Biochemist: The target is nicotinamidase, with this sequence: MTKMGGKKIVVIVDMQNDFIDGALGSKEAPQIVEGCVKKVAKAYEDGDQVIFTRDTHYDDTYMNSEEGKNLPVVHCIEDSYGWNIASAFGNYTSNSVRLNKETFGSVQLGQRIAEMCARDKSIESVELCGLCTDICVISNALLIKAFNPNLPIYVDAACSAGVTPESHDTAIKAMEACQIHILNKGKEPWRE

The starting design is a 64-residue minibinder: MSYWQEVFAIIMYRAVKRRLEAGLSPSEPGLFTPAELEKLREIAKEYPDPEFRAALYEVLKAFD

Predicted structure:
């Protein structure tokens, strides 16, 4: 079937081992991996664009940063196992754009998406999922909106997880208040 | 107690529990720094929920 109409950009936020089952892992994070992989596979089938983000830190600077002072747990050190995107994504990782960031939200991601949309008017939306709903997902959703305020932005709740289920729900409500469209709210695989 | 102190305690607790459930030693070199452990001990003294406070003390025993 030929896809009629527009394309989307699918952003897979920080699906890295440290956030799934490493230093910052949770009970919920492993349960969204399969859904995120399926979302990437569908994006490839549909001719959509896929961007992975990677939280990226360095042994000699993290603990002295504002983030490190608030959360003194070293994680996602560049080239470590914890920094790697989960192996379940297979070749989708190496075949897709990967943007490293040292911050919750990435100015580079916001700028890149605005540039992509300026160059390709068939891009009609952005969809985010990944980790963590209440930190990096919401931060990047809001940054993308600031750079391109007329672009519809979607977050798939069933492919996202927060620090806790409660903080995930808080972030979902906050994103709704900011006119971000939430998909699959209440259908998270880790819910209940 | 601040929001991020609560998040830190949750993350540290999960990391220890996950390693124990996987059959790994939480005292393995490089798992946590002395500063991380000292901060967790400080937070545990003040953690308001007594059930989670007890859980924090339990996992801290692995480093005694």
């Amino acid at each position: 079937m030929t896809k009629m109409g527009g394309k989307k950009i699918v952003v897979i936020v920080d699906m890295q081992n440290d956030f799934i089952d490493g230093a910052l892992g949770s009970k919920e994070a492993p349960q969204i991996v399969e859904g995120c992989v399926k979302k990437v596979a569908k994006a490839y089938e549909d001719g959509d664009q896929v961007i992975f983000t990677r939280d990226t830190h360095y042994d000699d600077t993290y603990m002295n940063s504002e983030e490190g002072k608030n959360l003194p747990v070293v994680h996602c050190i560049e080239d470590s196992y914890g920094w790697n995107i989960a192996s379940a994504f297979g070749n989708y990782t190496s075949n897709s754009v990967r943007l490293n960031k040292e911050t919750f939200g990435s100015v580079q991601l916001g700028q890149r998406i605005a540039e992509m949309c300026a160059r390709d008017k068939s891009i009609e939306s952005v969809e985010l999922c990944g980790l963590c709903t209440d930190i990096c997902v919401i931060s990047n959703a809001l940054l993308i909106k600031a750079f391109n305020p007329n672009l519809p932005i979607y977050v798939d709740a069933a492919c996202s997880a927060g620090v806790t289920p409660e903080s995930h729900d808080t972030a979902i409500k906050a994103m709704e208040a900011c006119q971000i469209h939430i998909l699959n709210k209440g259908k998270e695989p880790w819910r209940e | 107690m601040s929001y991020w102190q609560e998040v830190f305690a949750i993350i540290m607790y999960r990391a220890v529990k996950r390693r124990l459930e996987a059959g790994l030693s939480p005292s393995e070199p490089g798992l946590f720094t002395p500063a991380e452990l000292e901060k967790l001990r400080e937070i545990a003294k003040e953690y308001p929920d007594p059930e989670f406070r007890a859980a924090l003390y339990e996992v801290l025993k692995a480093f005694d």

Where do they meet?

Structural biologist: The binder's first helix lies across a site made mostly of target loops, including D21 to S26, L71 to V73, F104, I135 and V163. All structures and binding changes here are computed, and none has been checked by measurement.

Biochemist: Call the best design so far the reference. The first mutant has F8Q and R18D, both in helix 1. F8 rests against target L71, P72 and V73, and R18 hydrogen-bonds to the backbone of target D21. Is it predicted to bind more strongly?

Structural biologist: No, it is predicted to be far weaker, and it cannot be placed reliably. Glutamine may suit the hydrophobic patch poorly, and aspartate may repel target D21, but their effects can't be separated.

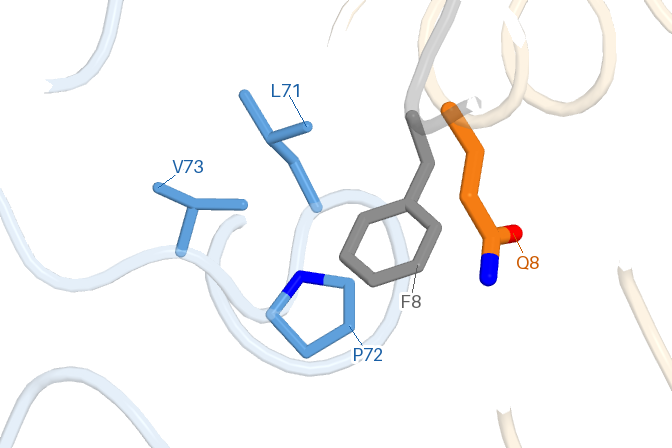
Binder edit F8Q beside target L71, P72 and V73, with the old side chain gray, the new one orange and target residues blue. Throughout, dashed lines are the polar contacts of just the one model drawn; some don't hold up in repeat predictions, and the text doesn't count them.

Biochemist: Y3 grazes target D134 and S167, and F8 covers that hydrophobic patch. What is the expected outcome of Y3N with F8M?

Structural biologist: Probably greatly diminished binding, with no dependable placement. Both edits remove aromatic rings, so lost packing is a plausible cause.

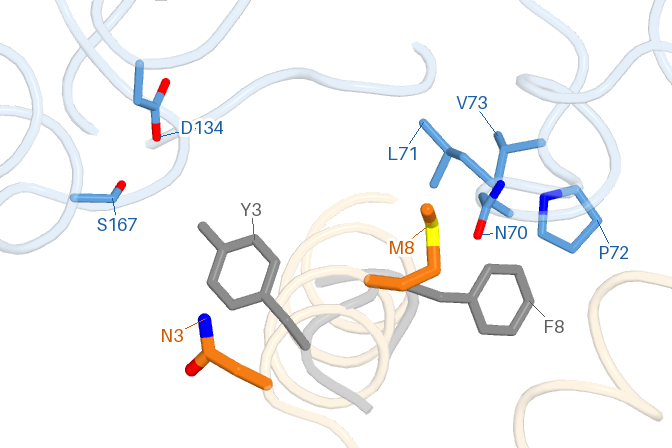
F8M and Y3N, laid onto the earlier design's pose, near target L71, P72, V73, D134 and S167.

Biochemist: In helix 1, I11 touches target L24 and L71, while A15 has no regular partner. Does the I11F, A15Y mutant lose predicted affinity?

Structural biologist: No, it gains predicted affinity, and both edits enter the reference. F11 lies against target L24 and V163, and Y15 reaches target G22 and A23. The larger rings may fill the interface better, though either could be responsible.

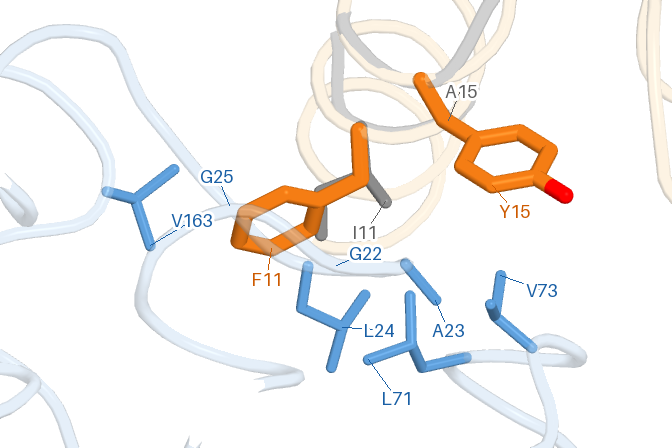
I11F and A15Y with target G22, A23, L24, L71 and V163.

Biochemist: Take F8M with R18G. F8 sits on target L71 to V73, and R18 now bonds to the backbone of target D21 and G22. Does modelled binding retain, exceed or fall short of the reference level?

Structural biologist: It is predicted to fall far short. M8 keeps the same partners and binder F32 gains target V73, but G18 holds nothing and binder Y15 loses target A23. Lost hydrogen bonds, glycine's flexibility and the missing ring could all contribute.

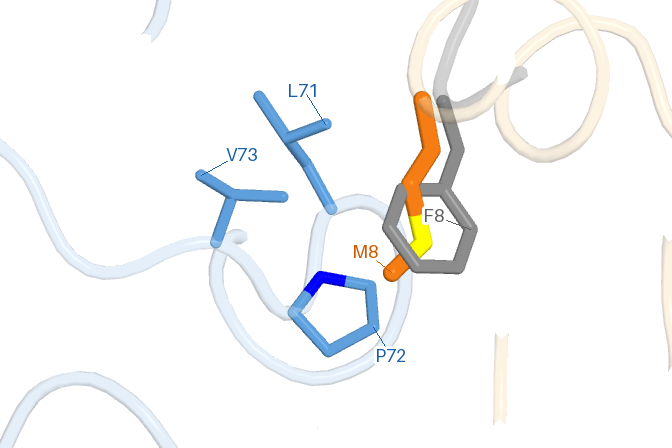
F8M against target L71, P72 and V73.

Biochemist: I10 only brushes target T164, and Y15 leans on target G22 and A23. Is the I10Q, Y15M mutant a stronger binder in the predictions?

Structural biologist: No, it is computed to be much weaker. Q10 still brushes target T164, and M15 keeps only target A23. Such small contact changes don't explain so large a drop.

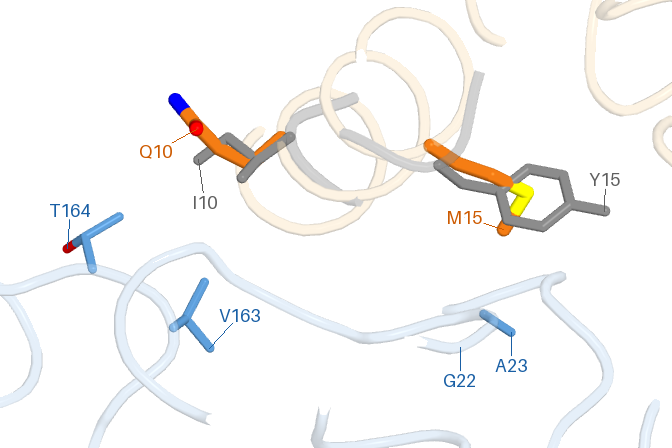
Y15M and I10Q with target G22, A23, V163 and T164.

Biochemist: What should we expect from R18A with L31R? R18 bonds to the backbone at target D21 and G22, and L31, in a binder loop, skims target V73 and V74.

Structural biologist: Probably diminished binding. A18 has no lasting contact, and R31 skims target P72 and V73. Binder Y3 gains a hydrogen bond to target S167, while binder V7 and Y15 lose target V163 and A23, respectively. Losing arginine's backbone bonds is one likely cost.

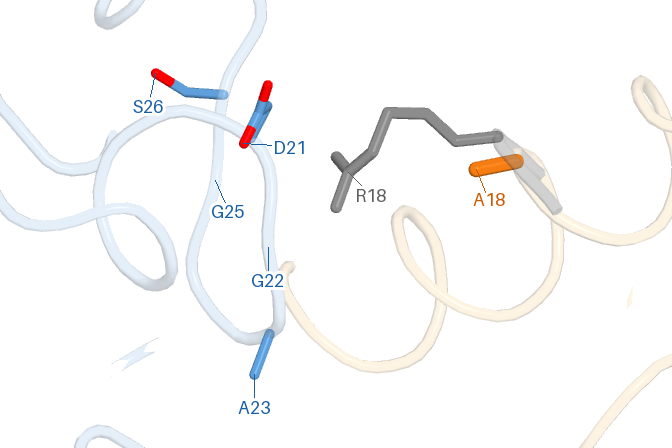
R18A near target D21, G22 and A23.

Biochemist: R18K alters that same arginine, and E36Y replaces a helix 2 residue lying against target M63 and P72. Is this mutant expected to lose affinity?

Structural biologist: No, predicted affinity is roughly preserved, and the reference stays. K18 bonds to the target backbone at D21, and Y36 at P72. Binder Y3, V7 and Y15 change contacts as in the previous mutant. Lysine, also long and positive, may cover part of arginine's role.

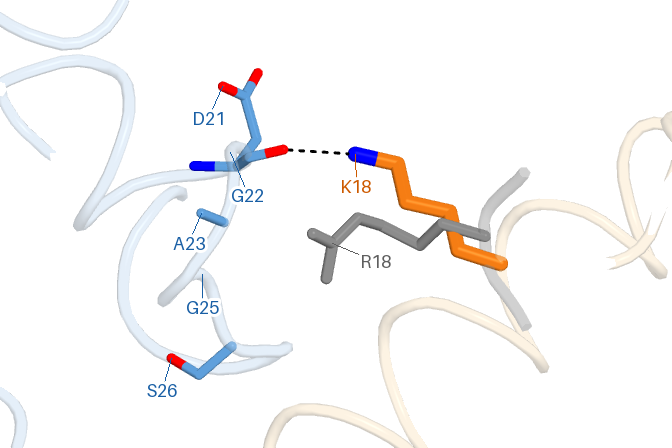
R18K near target D21, G22 and A23.

Biochemist: W4, early in helix 1, nestles among target N70, L71, F104 and I135. Binder loop residue F32 has no consistent partner. How does W4H with F32L compare with the reference?

Structural biologist: Its predicted binding falls far short, and its position is uncertain. Histidine is probably too small and polar to replace tryptophan in that largely hydrophobic pocket, although F32L changes alongside it.

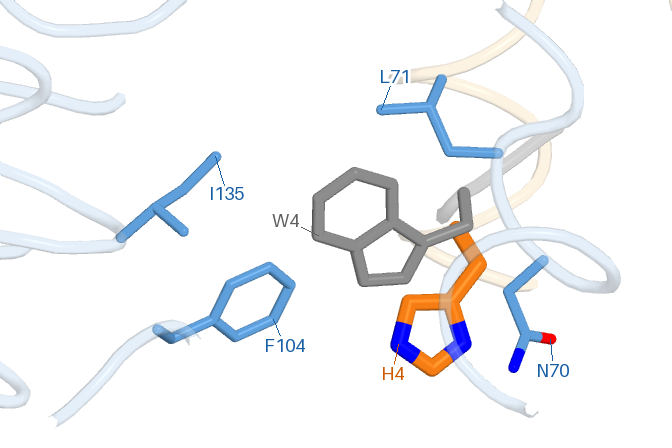
W4H among target N70, L71, F104 and I135.

Biochemist: F8 covers target L71, P72 and V73, and F11 meets target L24 and V163. Is the F8M, F11I mutant modelled as a stronger binder?

Structural biologist: No, it is modelled as far weaker. M8 keeps only target P72, and I11 trades target V163 for L71, though binder Y3 bonds to target S167. The two rings together probably cover this surface more fully.

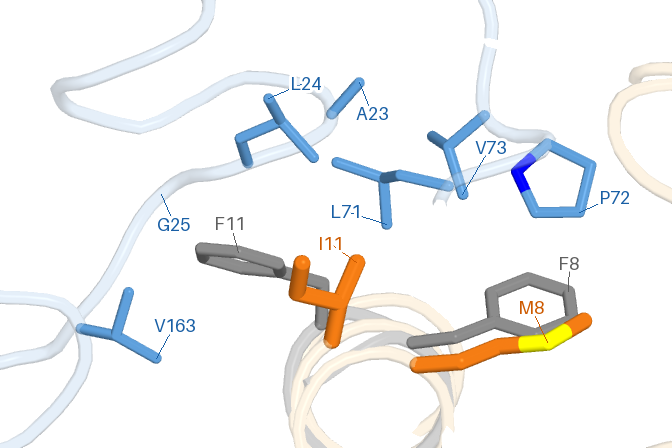
F11I and F8M with target L24, L71, P72, V73 and V163.

Biochemist: What is the expected result of F11Y with R14N? F11 touches target L24 and V163, while R14 lies against target S26 and bonds to the backbone of target V163.

Structural biologist: Probably about unchanged binding, so neither edit is kept. Y11 has the same partners, N14 bonds to the backbone of target G25, and binder I10 gains target V163. The position seems to accept either ring, and the new contacts may offset those lost with arginine.

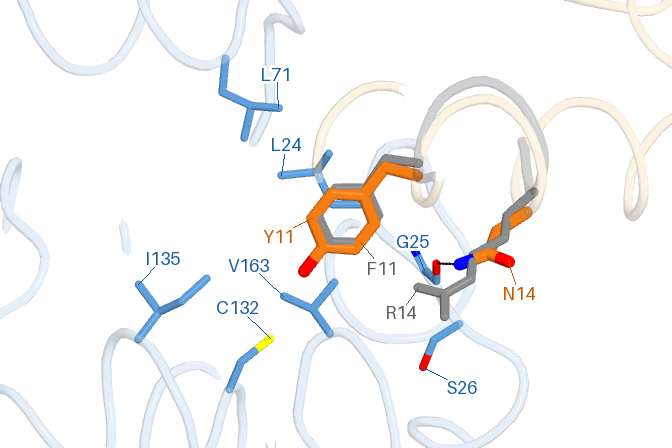
F11Y and R14N with target L24, G25, S26 and V163.

Biochemist: R14 engages target S26 and V163, and E36 touches target M63 and P72. Does R14Y with E36R cost predicted affinity?

Structural biologist: Yes, predicted affinity is lost. Y14 rests against target K27 instead. R36 keeps its partners and adds a backbone bond to target P72, and binder Y3 bonds to target S167. Leaving position 14 without a backbone bond may outweigh those gains.

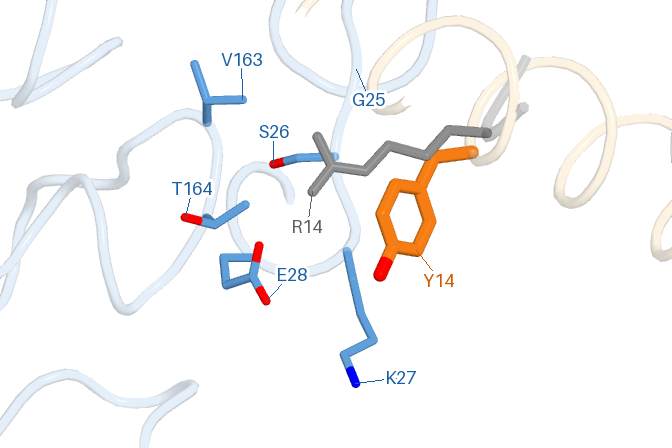
R14Y near target S26, K27 and V163.

Biochemist: Y3 lightly contacts target D134 and S167, and R18 bonds to target D21 and G22. Is Y3V with R18K expected to match, beat or trail the reference?

Structural biologist: It is expected to trail by a wide margin, with no trustworthy bound arrangement. R18K is tolerated alongside E36Y, which casts suspicion on Y3V. Valine favors helices poorly, but tyrosine's slight contacts don't explain the loss.

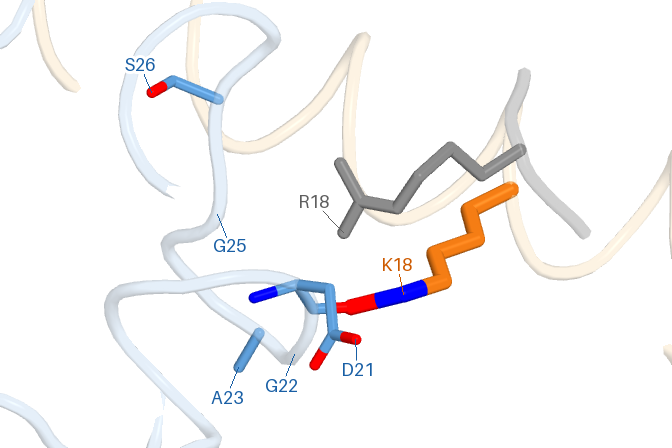
R18K beside target D21, G22, A23, G25 and S26.

Biochemist: R14N with E36Q replaces the arginine at target S26 and V163 and the glutamate at target M63 and P72. Is this a stronger binder by prediction?

Structural biologist: Yes, it is predicted to be stronger and becomes the reference. N14 bonds to the target backbone at G25, and Q36 at P72. Binder I10 gains target V163, while binder Y15 loses target A23. Neutral amides may suit these backbone groups, but R14N gives no predicted gain alongside F11Y, so it can't take the credit alone.

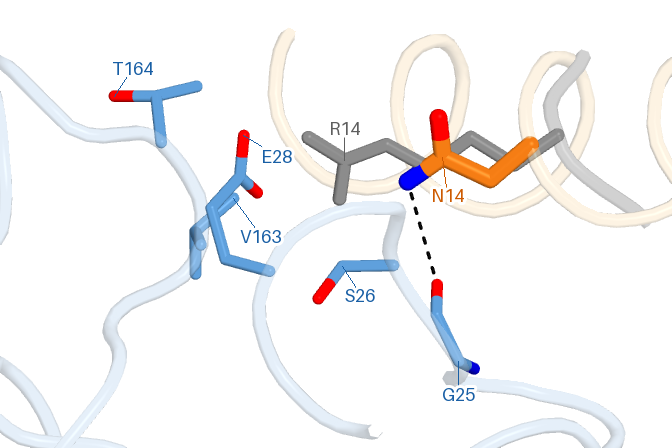
R14N near target G25, S26 and V163.

Biochemist: W4 occupies the pocket of target N70, L71, F104 and I135, and I10 now sits against target V163 and T164. What outcome is expected for W4D with I10T?

Structural biologist: Probably much weaker binding, and no reliable complex emerges. Aspartate would leave the pocket largely empty and put a charge beside hydrophobic groups, while threonine may weaken packing further.

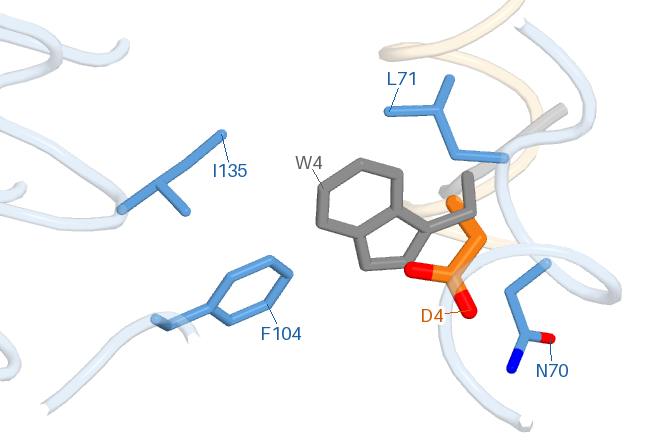
W4D among target N70, L71, F104 and I135.

Biochemist: Y15 now only grazes target G22 and A23, and F32 still lacks a stable contact. Does the Y15A, F32L mutant lose computed affinity?

Structural biologist: No, it gains computed affinity, and both edits are carried forward. Neither new residue touches the target consistently, so contacts don't explain the gain. The tyrosine at position 15 appears dispensable in this setting.

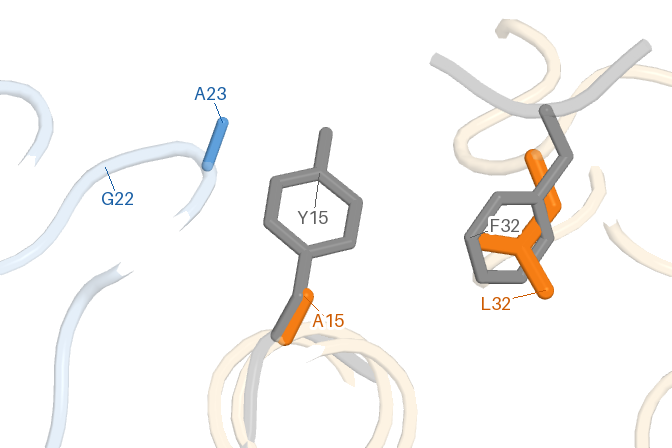
Y15A and F32L, shown with target G22 and A23.

Biochemist: Y3 skims target D134 and S167, and W4 contacts target N70, L71, F104 and I135. Does Y3F with W4F retain, exceed or fall short of the reference's predicted binding?

Structural biologist: The prediction falls far short. F3 just reaches target S167, and F4 keeps only target N70. A single ring seems too small to span the pocket, though losing the hydroxyl of Y3 may also matter.

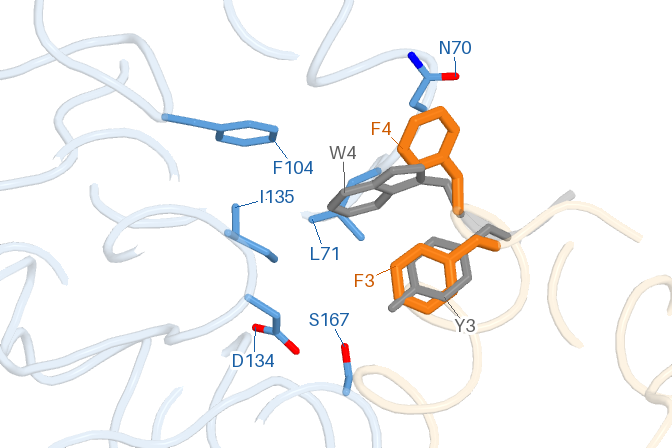
W4F and Y3F with target N70, L71, F104, I135 and S167.

Biochemist: N14 bonds to the target backbone at G25, and R18 at D21. Is the N14D, R18E mutant predicted to be stronger?

Structural biologist: No, it is predicted to be far weaker. D14 makes only glancing contact with target G25 and S26, and E18 has no steady partner. Carboxylates cannot donate hydrogen bonds to backbone carbonyls, and target D21 may repel the added negative charge.

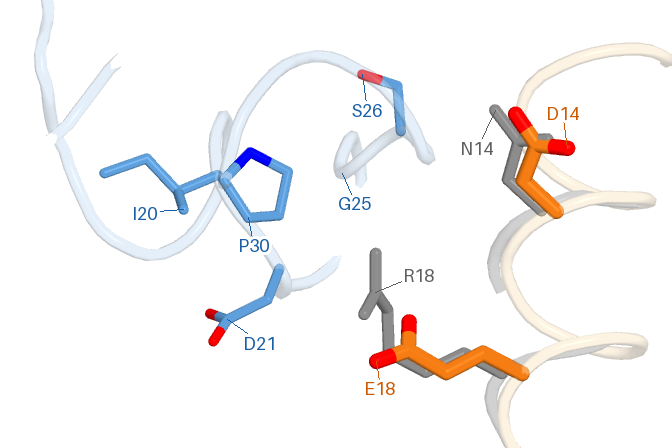
R18E and N14D near target D21, G25 and S26.

Biochemist: Which design comes out best overall?

Structural biologist: The one carrying I11F, R14N, F32L and E36Q, with position 15 back at alanine. It has a confidently modelled interface and is predicted to bind far better than the start: MSYWQEVFAIFMYNAVKRRLEAGLSPSEPGLLTPAQLEKLREIAKEYPDPEFRAALYEVLKAFD

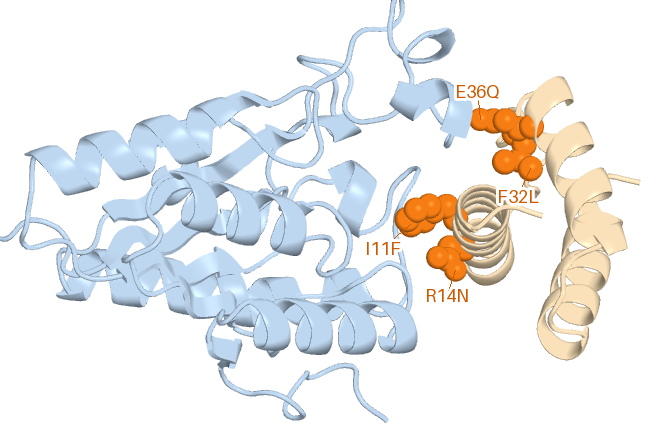
The final complex, with the target pale blue, the binder pale orange and side chains that differ from the start as orange spheres.

Biochemist: What does this target want from a binder?

Structural biologist: The predictions favor an aromatic helix face: tryptophan at 4 for target N70, L71, F104 and I135, phenylalanine at 8 for target L71 to V73, and phenylalanine or perhaps tyrosine at 11 for target L24 and V163. Around these, binder V7 and I10 meet target V163, M12 meets target V73, and K39 meets target P72.

They also favor hydrogen-bond donors facing the target backbone: asparagine at 14 for G25, arginine or possibly lysine at 18 for D21, and glutamine at 36 for P72. Because the edits come in pairs, each preference is an inference. With that caution, the predictions argue against shrinking W4, removing the rings at 3 or 8, shortening residue 18 to alanine or glycine, and placing acidic side chains at 14 and 18.